# Covering a charged, greasy helical face on a nuclease

The surface at stake is a patch where two helices meet, flanked by loops and touched at one edge by a strand. Greasy side chains lie between acids on one side and arginines on the other, so a binder has to satisfy both oil and charge. The target is a nuclease, and the binder is an antibody Fv with a heavy and a light chain. Structures and outcomes here are all computed: each verdict is a predicted change in binding, and none has been measured.

Target sequence: MTEAKYQSELIKKLRLLFPDCVILKNDPGYLQGVPDLVIFNGDRYAFLEVKASETSPTRPNQVYYVELFNKMSFADFIHPSNEEEVLSALRRALCGI

Starting binder, heavy then light chain: VH: EVQLVESGGGLVQPGGSLRLSCAASGFDLSSYDMHWVRQAPGKGLEWVASILSSRGVISYADSVKGRFTISADTSKNTAYLQMNSLRAEDTAVYYCARTDFLPIAYWGQGTLVTVSS VL: DIQMTQSPSSLSASVGDRVTITCRASQSVGYFVAWYQQKPGKAPKLLIYSAIVRSSGVPSRFSGSRSGTDFTLTISSLQPEDFATYYCQQFFSDPLTFGQGTKVEIK

The predicted pose of the binder on its target:
Amino acid sequence: MTEAKYQSELIKKLRLLFPDCVILKNDPGYLQGVPDLVIFNGDRYAFLEVKASETSPTRPNQVYYVELFNKMSFADFIHPSNEEEVLSALRRALCGI
Amino acid sequence: EVQLVESGGGLVQPGGSLRLSCAASGFDLSSYDMHWVRQAPGKGLEWVASILSSRGVISYADSVKGRFTISADTSKNTAYLQMNSLRAEDTAVYYCARTDFLPIAYWGQGTLVTVSS
Amino acid sequence: DIQMTQSPSSLSASVGDRVTITCRASQSVGYFVAWYQQKPGKAPKLLIYSAIVRSSGVPSRFSGSRSGTDFTLTISSLQPEDFATYYCQQFFSDPLTFGQGTKVEIK
């Protein structure tokens, strides 16, 4: 499965699981390495960098921004093999008030 | 095929201890939120605890905090609930459960814990 | 903690009846509500998640709805296999909490 196809399917799943959330795709040409997706639930937010698989390469600037945004809220790499655990962590980050 | 099999229930006196086991098969336990949910005889469902072992995330219901400990042994694909300082109100069928993309969706058969003098 | 107040606690109905069960959250939970069916001696079964979405394999006579903090499970035409106890559950935040249950009995 291509990364683009996986991202499209993931967004559909996120809309089903988090119907009140706003999901934005970040512009890849403005700030290189910023995670692909930002998700808002009211005043809470999170970032996801989408990968086609666990073994897909990560760039140093992607790792930098995922680590940076994890200091602010939740951010992680997401792929088919870790999707369940990432979505569980995402719920805790976006919910809990 | 996803399967969850609880064991370790039985009769115990108040103040006693038991350890429940949840043997998982058909999936890697470390990749999922695992839950314990209990049901007192003739009563409703009560969430007890959860663990996401891949991220070290653990939560407890207030009614069991400090007395119960949830854990996992990923090499055995098994979750545990260590129950200490048991009380009569802890008498219940204890279910092990797994999520399916957030909601709890897979349940074991349950194991009965009876706390009685 | 978020309390889920479910009503009625029991009801009697006939095959073919329309059945409505309600659940109220003590605070906003968005769409993070699931509905479960439980038959005697069995573990619960997921019917509805995200308040309105049927789980795979669940018959179309089951539907969920949301109005603010009020949630409804509807069975449009009750079948013999639907006599069971039903629970709502919020999964918005820990601790996860269930309603007290609604027993649907044959009239």
């Amino acid at each position: 499965m291509t990364e683009a196809k996986y991202q499209s399917e993931l967004i559909k799943k996120l809309r089903l699981l988090f119907p009140d959330c706003v999901i934005l795709k970040n512009d890849p040409g403005y700030l290189q390495g910023v995670p692909d997706l930002v998700i808002f639930n009211g005043d809470r937010y999170a970032f996801l960098e989408v990968k086609a698989s666990e073994t897909s390469p990560t760039r140093p600037n992607q790792v930098y921004y995922v680590e940076l945004f994890n200091k602010m809220s939740f951010a992680d790499f997401i792929h088919p093999s870790n999707e369940e655990e990432v979505l569980s962590a995402l719920r805790r980050a976006l919910c809990g008030i | 095929e996803v399967q969850l099999v609880e064991s370790g229930g039985g009769l115990v006196q108040p103040g006693g201890s038991l350890r429940l086991s949840c043997a998982a098969s058909g999936f890697d336990l470390s990749s999922y939120d695992m839950h314990w949910v209990r049901q007192a005889p003739g009563k409703g469902l009560e969430w007890v605890a959860s663990i996401l072992s891949s991220r070290g995330v653990i939560s407890y219901a207030d009614s069991v905090k400090g007395r119960f400990t949830i854990s996992a042994d990923t090499s055995k694909n098994t979750a545990y609930l260590q129950m200490n300082s048991l009380r009569a109100e802890d008498t219940a069928v204890y279910y092990c459960a797994r999520t399916d993309f957030l909601p709890i969706a897979y349940w074991g058969q349950g194991t009965l814990v009876t706390v009685s003098s | 903690d978020i309390q889920m107040t479910q009503s009625p606690s029991s009801l009697s109905a006939s095959v073919g009846d329309r059945v409505t069960i309600t659940c109220r959250a003590s605070q906003s939970v968005g769409y993070f509500v699931a509905w479960y069916q439980q038959k005697p001696g069995k573990a619960p079964k997921l019917l509805i998640y995200s308040a309105i979405v049927r789980s795979s394999g669940v018959p179309s006579r089951f539907s969920g709805s949301r109005s603010g903090t009020d949630f409804t499970l509807t069975i449009s035409s009750l079948q013999p296999e639907d006599f069971a106890t039903y629970y709502c559950q919020q999964f918005f935040s820990d601790p996860l909490t269930f309603g007290q249950g609604t027993k649907v009995e044959i009239k």

Numbering simply counts along each chain as shown. On the target, K13, L16 and L17 sit in one helix, and E84 through R92 in another. F18, P19 and D20 form a nearby loop, C95 lies just past the second helix, and D76 is on a strand.

In the starting model, the heavy chain covers the acidic side. Its S31 and R55 engage E85, while F101 and L102 fill the greasy middle. Heavy D33 and light D94 pair with the target's arginines, and light Y31 and F32 cover the loop. This is the first baseline; each trial is compared with the best design so far.

## Trial 1: heavy T to E at position 99

Predicted binding verdict for T to E at position 99 in the heavy chain: worsened, by a large margin. The baseline stays. T99 sits in the third heavy loop, lightly touching the target's E84 and S88. With glutamate there, the model no longer settles on a trustworthy arrangement, so no new contacts can be read. A likely reason is charge: glutamate brings a second negative group towards E84.

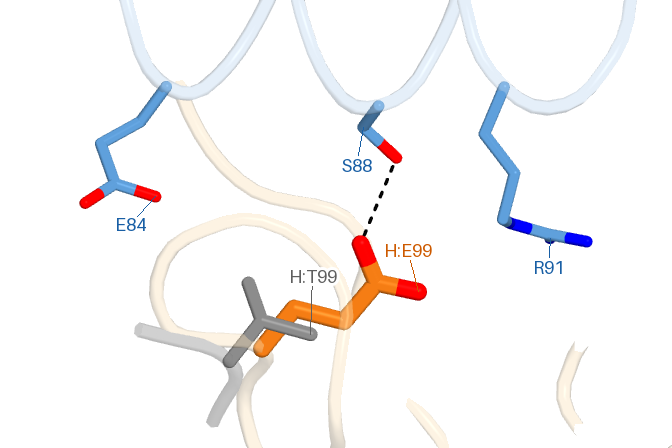
Heavy T99E, old side chain gray and new one orange, with target residues E84, S88 and R91 in blue. The close-ups each come from a single predicted structure, whose polar contacts are dashed; a bond that most other predictions lack is treated as absent in the text.

## Trial 2: heavy T to N at 99; light F to Y at 91, F to Y at 92, L to D at 96

The variant with all four changes probably binds much less strongly, by prediction, and is not carried forward. In the baseline, light F91 and F92 each make a backbone hydrogen bond to the target's R91, F92 also packs against C95, and L96 only grazes R91. Heavy T99 lightly touches E84 and S88. The variant's interface is too uncertain to interpret, and nothing here separates the four changes.

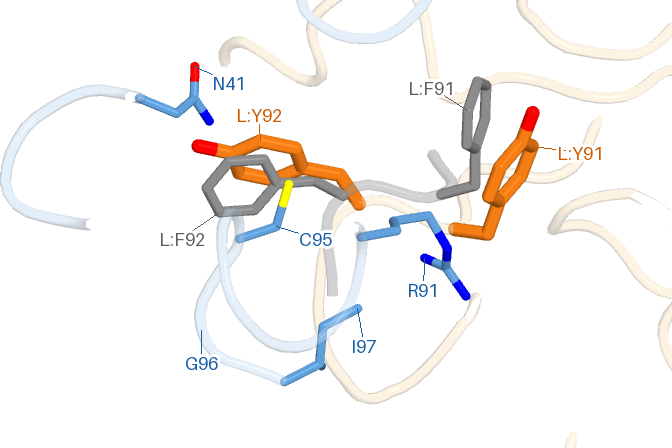
Light F91Y and F92Y beside target residues N41, R91, C95, G96 and I97.

## Trial 3: heavy L to Y at position 52

Swapping in Y for L at position 52 of the heavy chain is predicted to leave a far weaker binder of the target. The baseline holds. L52, in the second heavy loop, packs against the target's E85. Tyrosine is bulkier and carries a polar hydroxyl, and crowding is a plausible cause. The model offers no dependable new pose to confirm it.

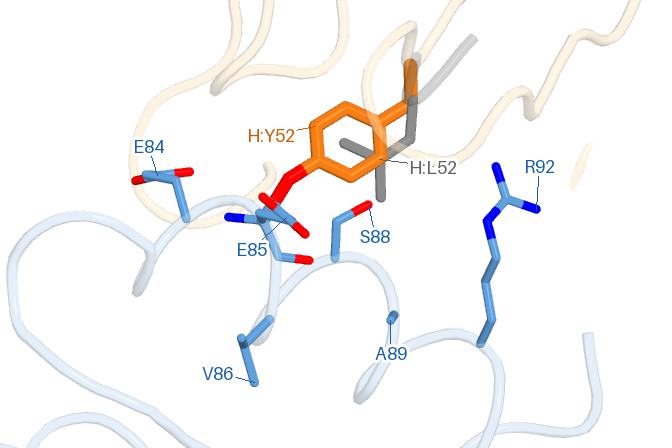
Heavy L52Y near target residues E84, E85, V86, S88, A89 and R92.

## Trial 4: heavy R to P at 55 and V to T at 57

With R to P at position 55 and V to T at position 57 applied in the heavy chain, binding to the target is presumably much reduced. The baseline is kept. R55 forms salt bridges with the target's D76 and E85, and V57 packs on R92. Proline has no charge with which to replace those bridges, which probably matters, though the paired changes cannot be told apart and the new interface is unreliable.

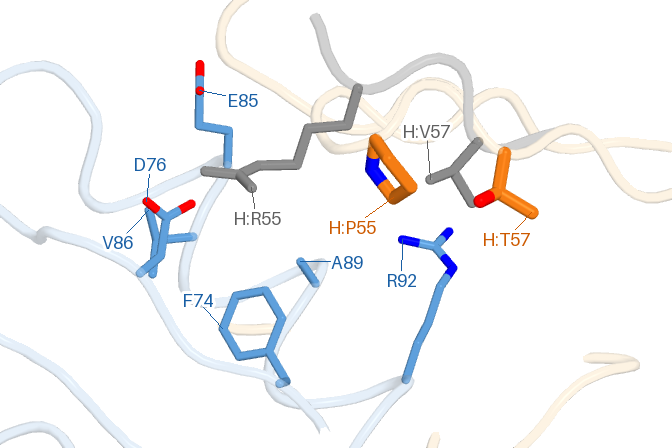
Heavy R55P and V57T, laid onto the earlier design's pose, with target residues F74, D76, E85, V86, A89 and R92.

## Trial 5: light G to T at position 30

The predicted effect of G to T at position 30 of the light chain is detrimental, plainly but not drastically. The previous design remains the baseline. Both glycine and threonine barely reach the target's D20. Nearby, light F32 begins packing on L17 while light Y49 stops doing so. That is close to an even trade, and the contacts do not explain the loss.

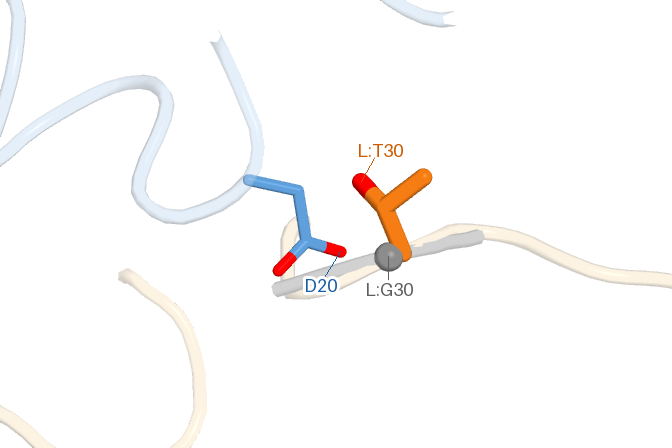
Light G30T beside target residue D20.

## Trial 6: heavy Y to K at 32, D to E at 100, F to R at 101; light Y to L at 31

Curator note: with these four changes in place, the model says the binder plausibly binds the target much worse. None is retained. Heavy K32 gains a salt bridge with E84, where Y32 had packed. But F101 had packed across K13, L17, E83, E84 and L87, and R101 keeps only the backbone hydrogen bond to E84. Heavy E100 touches E84 only lightly, and light L31 leaves P19 and D20 for L16. Losing the greasy contact at 101 is a likely contributor, but the trial does not isolate it.

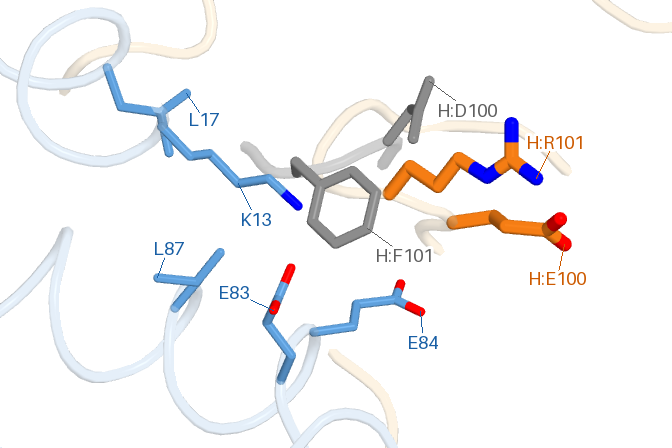
Heavy D100E and F101R among target residues K13, L17, E83, E84 and L87.

## Trial 7: heavy S to D at 54, D to Q at 100, F to L at 101; light G to T at 30

Predicted binding verdict for this set of four: worsened, again by a wide margin, so the baseline does not move. Heavy S54 begins with a hydrogen bond to the target's E85, and D100 lies close to E84, a pairing of like charges. Aspartate at 54 would set another negative group beside E85, a plausible problem. With no reliable pose and four simultaneous changes, the blame cannot be assigned.

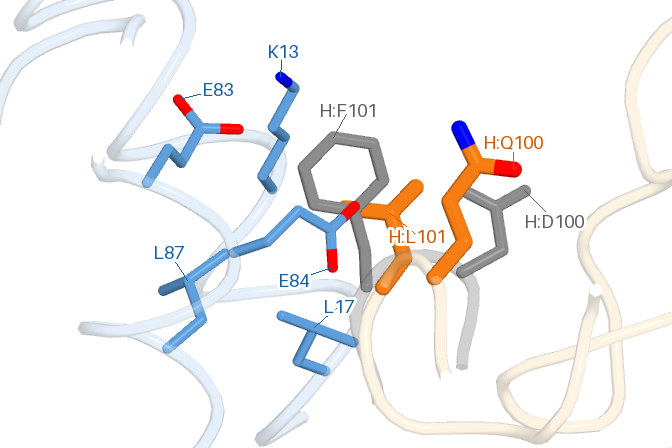
Heavy D100Q and F101L with target residues K13, L17, E83, E84 and L87.

## Trial 8: heavy Y to H at 32 and F to L at 101

The variant with H at position 32 and L at position 101 of the heavy chain probably binds about as strongly as the baseline, by prediction, and does not replace it. H32 still packs on the target's E84. L101 gives up K13 and E83 but keeps L17, E84 and L87, along with its backbone hydrogen bond to E84. The retained core of contacts fits a steady result.

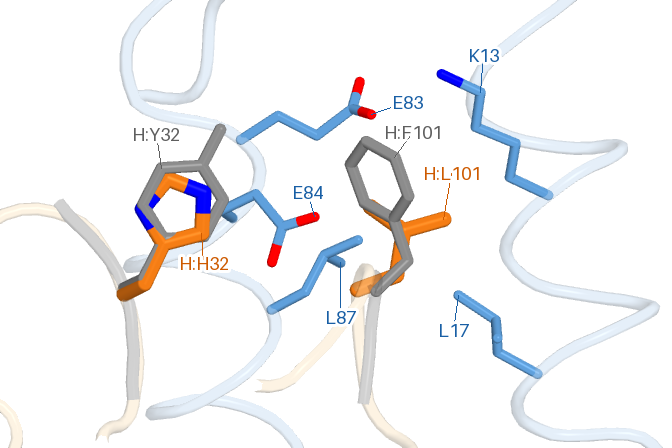
Heavy Y32H and F101L near target residues K13, L17, E83, E84 and L87.

## Trial 9: heavy F to L at 101 and light F to L at 32

Swapping in L at heavy position 101 and L at light position 32 is predicted to leave a stronger binder of the target. Both changes enter the new baseline. Heavy L101 packs on L17, E83 and E84 and keeps its backbone bond to E84, but loses K13 and L87. Light L32 stays on F18 and releases C95. Contacts are lost rather than gained, so they do not explain the improvement, and the two changes share the credit.

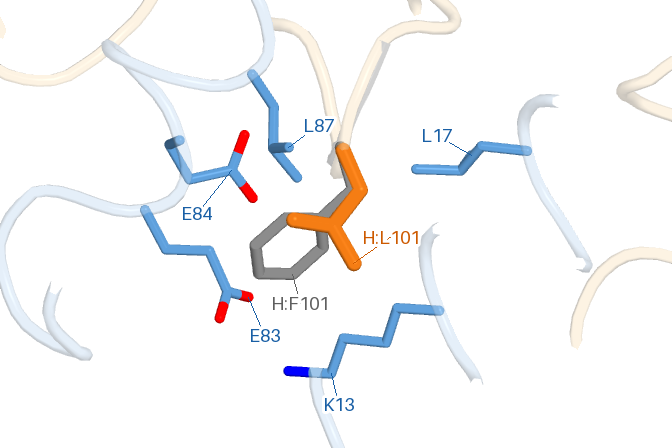
Heavy F101L against target residues K13, L17, E83, E84 and L87.

## Trial 10: heavy S to Y at 54; light F to K at 91, D to Y at 94, L to E at 96

With these four changes applied, binding to the target is presumably far below the baseline, which stays in place. Light D94 had formed salt bridges with both R91 and R92, and tyrosine cannot supply that negative charge. Lysine at 91 also adds positive charge near R91. Either could hurt, but the predicted pose is unsettled and the changes came together.

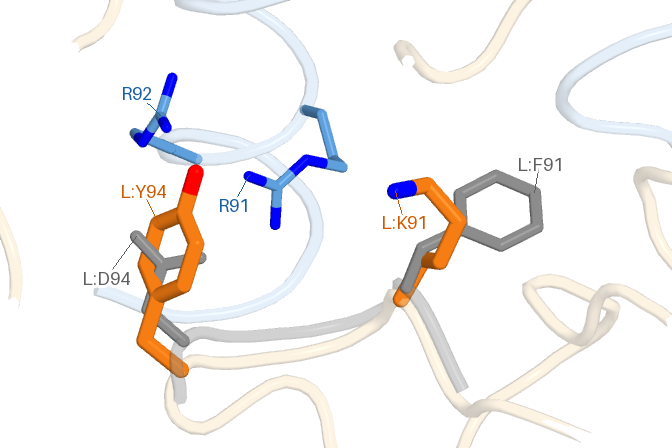
Light F91K and D94Y, laid onto the earlier design's pose, with target residues R91 and R92.

## Trial 11: heavy S to R at 31, D to E at 33; light F to S at 91, F to I at 92

The predicted effect of this combination is detrimental, and the baseline carries on. Heavy R31 looks generous: it adds salt bridges with E54 and E85 and a hydrogen bond to the backbone of S81. Heavy E33 bridges R91 and R92 but loses D33's hydrogen bond to S88. Light S91 keeps its backbone bond to R91; I92 loses its own while still packing on C95. The added charge pairs evidently do not offset the cost in the model, whose source stays unclear.

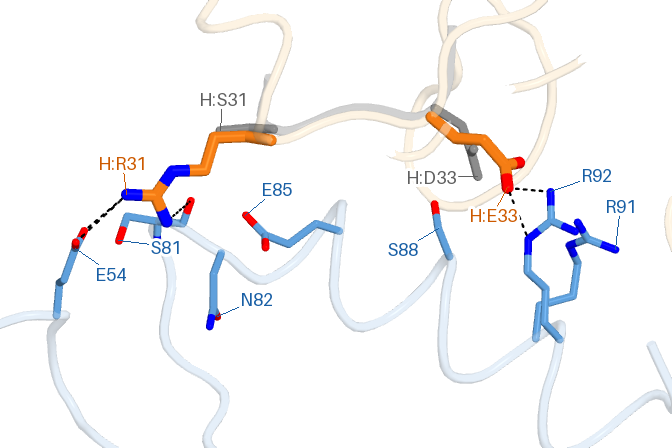
Heavy S31R and D33E with target residues E54, S81, N82, E85, S88, R91 and R92.

## Trial 12: heavy S to D at 30, S to Y at 31; light Y to F at 31, S to W at 50

Curator note: with this foursome in place, the binder plausibly binds the target worse, according to the model. The baseline is untouched. Heavy Y31 loses the backbone pairing with E85, and D30 makes no steady contact. Light W50 swaps hydrogen bonds to the backbone of L16 and L17 for packing on K13, L16 and L17. Light F31 exchanges D20 for L16, and light R66 loses its salt bridge with D20. Lost polar contacts may outweigh the added packing, though no single change can be blamed.

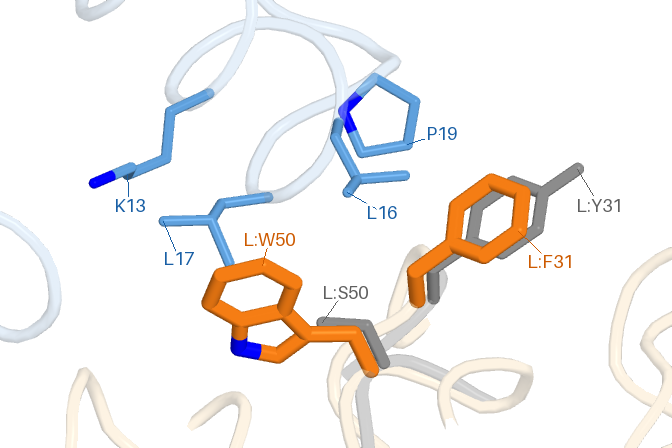
Light Y31F and S50W, with the old binder laid onto the new pose, near target residues K13, L16, L17 and P19.

## Trial 13: heavy D to E at position 100

Predicted binding verdict for D to E at position 100 in the heavy chain: improved. It joins the baseline. D100 had sat close to the target's E84, negative against negative. Glutamate keeps the charge on a longer side chain and only brushes E84, while neighboring L101 stops packing there. Eased repulsion is a reasonable inference, and this time one change alone accounts for the gain.

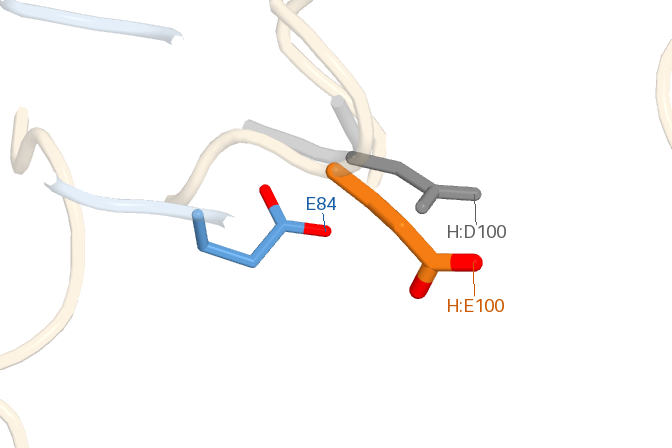
Heavy D100E facing target residue E84.

## Trial 14: light Y to A at 31, F to S at 91, F to A at 92, L to F at 96

The variant with these four light-chain changes probably binds more strongly, by prediction, and becomes the baseline. A31 keeps P19 but drops D20. A92 keeps its backbone bond to R91 without packing on C95, and S91 still only grazes R91. F96 now packs on R91, and heavy D33 adds a salt bridge there. An aromatic ring beside an arginine is a favorable pairing that may help, but the credit belongs to the group.

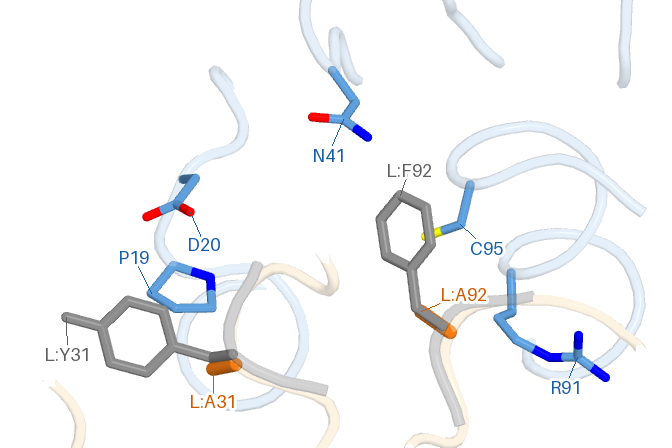
Light Y31A and F92A near target residues P19, D20, N41, R91 and C95.

## Trial 15: heavy Y to F at 32, S to T at 50, L to M at 101; light S to L at 91

Swapping in these four is predicted to leave an equally good binder of the target, so the baseline is not replaced. Heavy F32 still packs on E84, and M101 adds L17 to K13. Light L91 gains a backbone bond to R91, but heavy L102 loses F18 and L87. Gains and losses plausibly cancel.

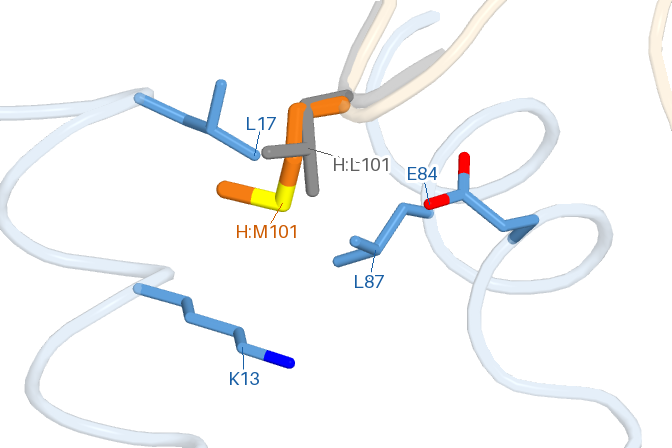
Heavy L101M with target residues K13, L17, E84 and L87.

## The best design

The best design is the one reached in trial 14, predicted to bind far better than the start. It carries E100 and L101 in the heavy chain, and A31, L32, S91, A92 and F96 in the light chain.

Final binder, heavy then light chain: VH: EVQLVESGGGLVQPGGSLRLSCAASGFDLSSYDMHWVRQAPGKGLEWVASILSSRGVISYADSVKGRFTISADTSKNTAYLQMNSLRAEDTAVYYCARTELLPIAYWGQGTLVTVSS VL: DIQMTQSPSSLSASVGDRVTITCRASQSVGALVAWYQQKPGKAPKLLIYSAIVRSSGVPSRFSGSRSGTDFTLTISSLQPEDFATYYCQQSASDPFTFGQGTKVEIK

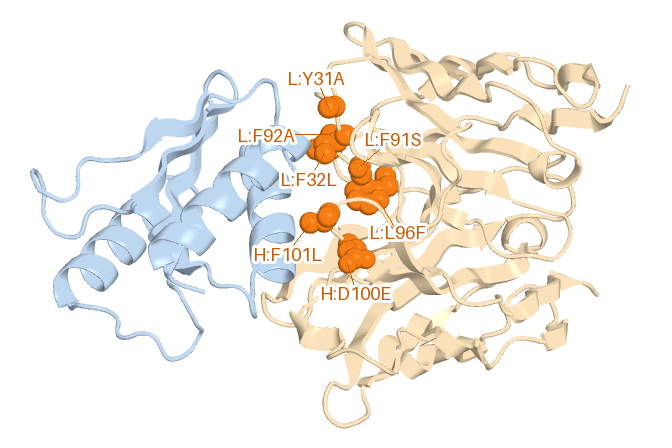
The whole final complex, target pale blue and binder pale orange, with side chains that differ from the start as orange spheres.

## What this target wants from a binder

The predictions favor matching charge to each side of the patch. Near the target's R91 and R92, acids suit: heavy D33 and light D94 both form salt bridges in the final model. Near D76 and E85, heavy R55 supplies the positive charge, as light R66 does for D20. Extra charge is not automatically useful, as the heavy R31 combination shows.

In the greasy middle, heavy 101 favors a medium-sized hydrophobic residue. Leucine appears in the best design, methionine holds steady in company, and arginine appears only in a losing group. Heavy L102, never varied, spans L17, F18, L87 and R91 in the final model.

Small or slim residues suit the tight spots. Heavy T99 and L52 and light G30 are best left alone, since single changes there are predicted to hurt. At heavy 100, glutamate beats aspartate even though E84 is near. On the light chain, small residues at 31, 91 and 92 and phenylalanine at 96 work as a set, with backbone contact to R91 preserved at 92; their separate contributions remain unknown.

What to avoid, with most confidence, is glutamate at heavy 99 and tyrosine at heavy 52. More tentatively, avoid removing the charges at heavy 55 and light 94, where the losses came in combination.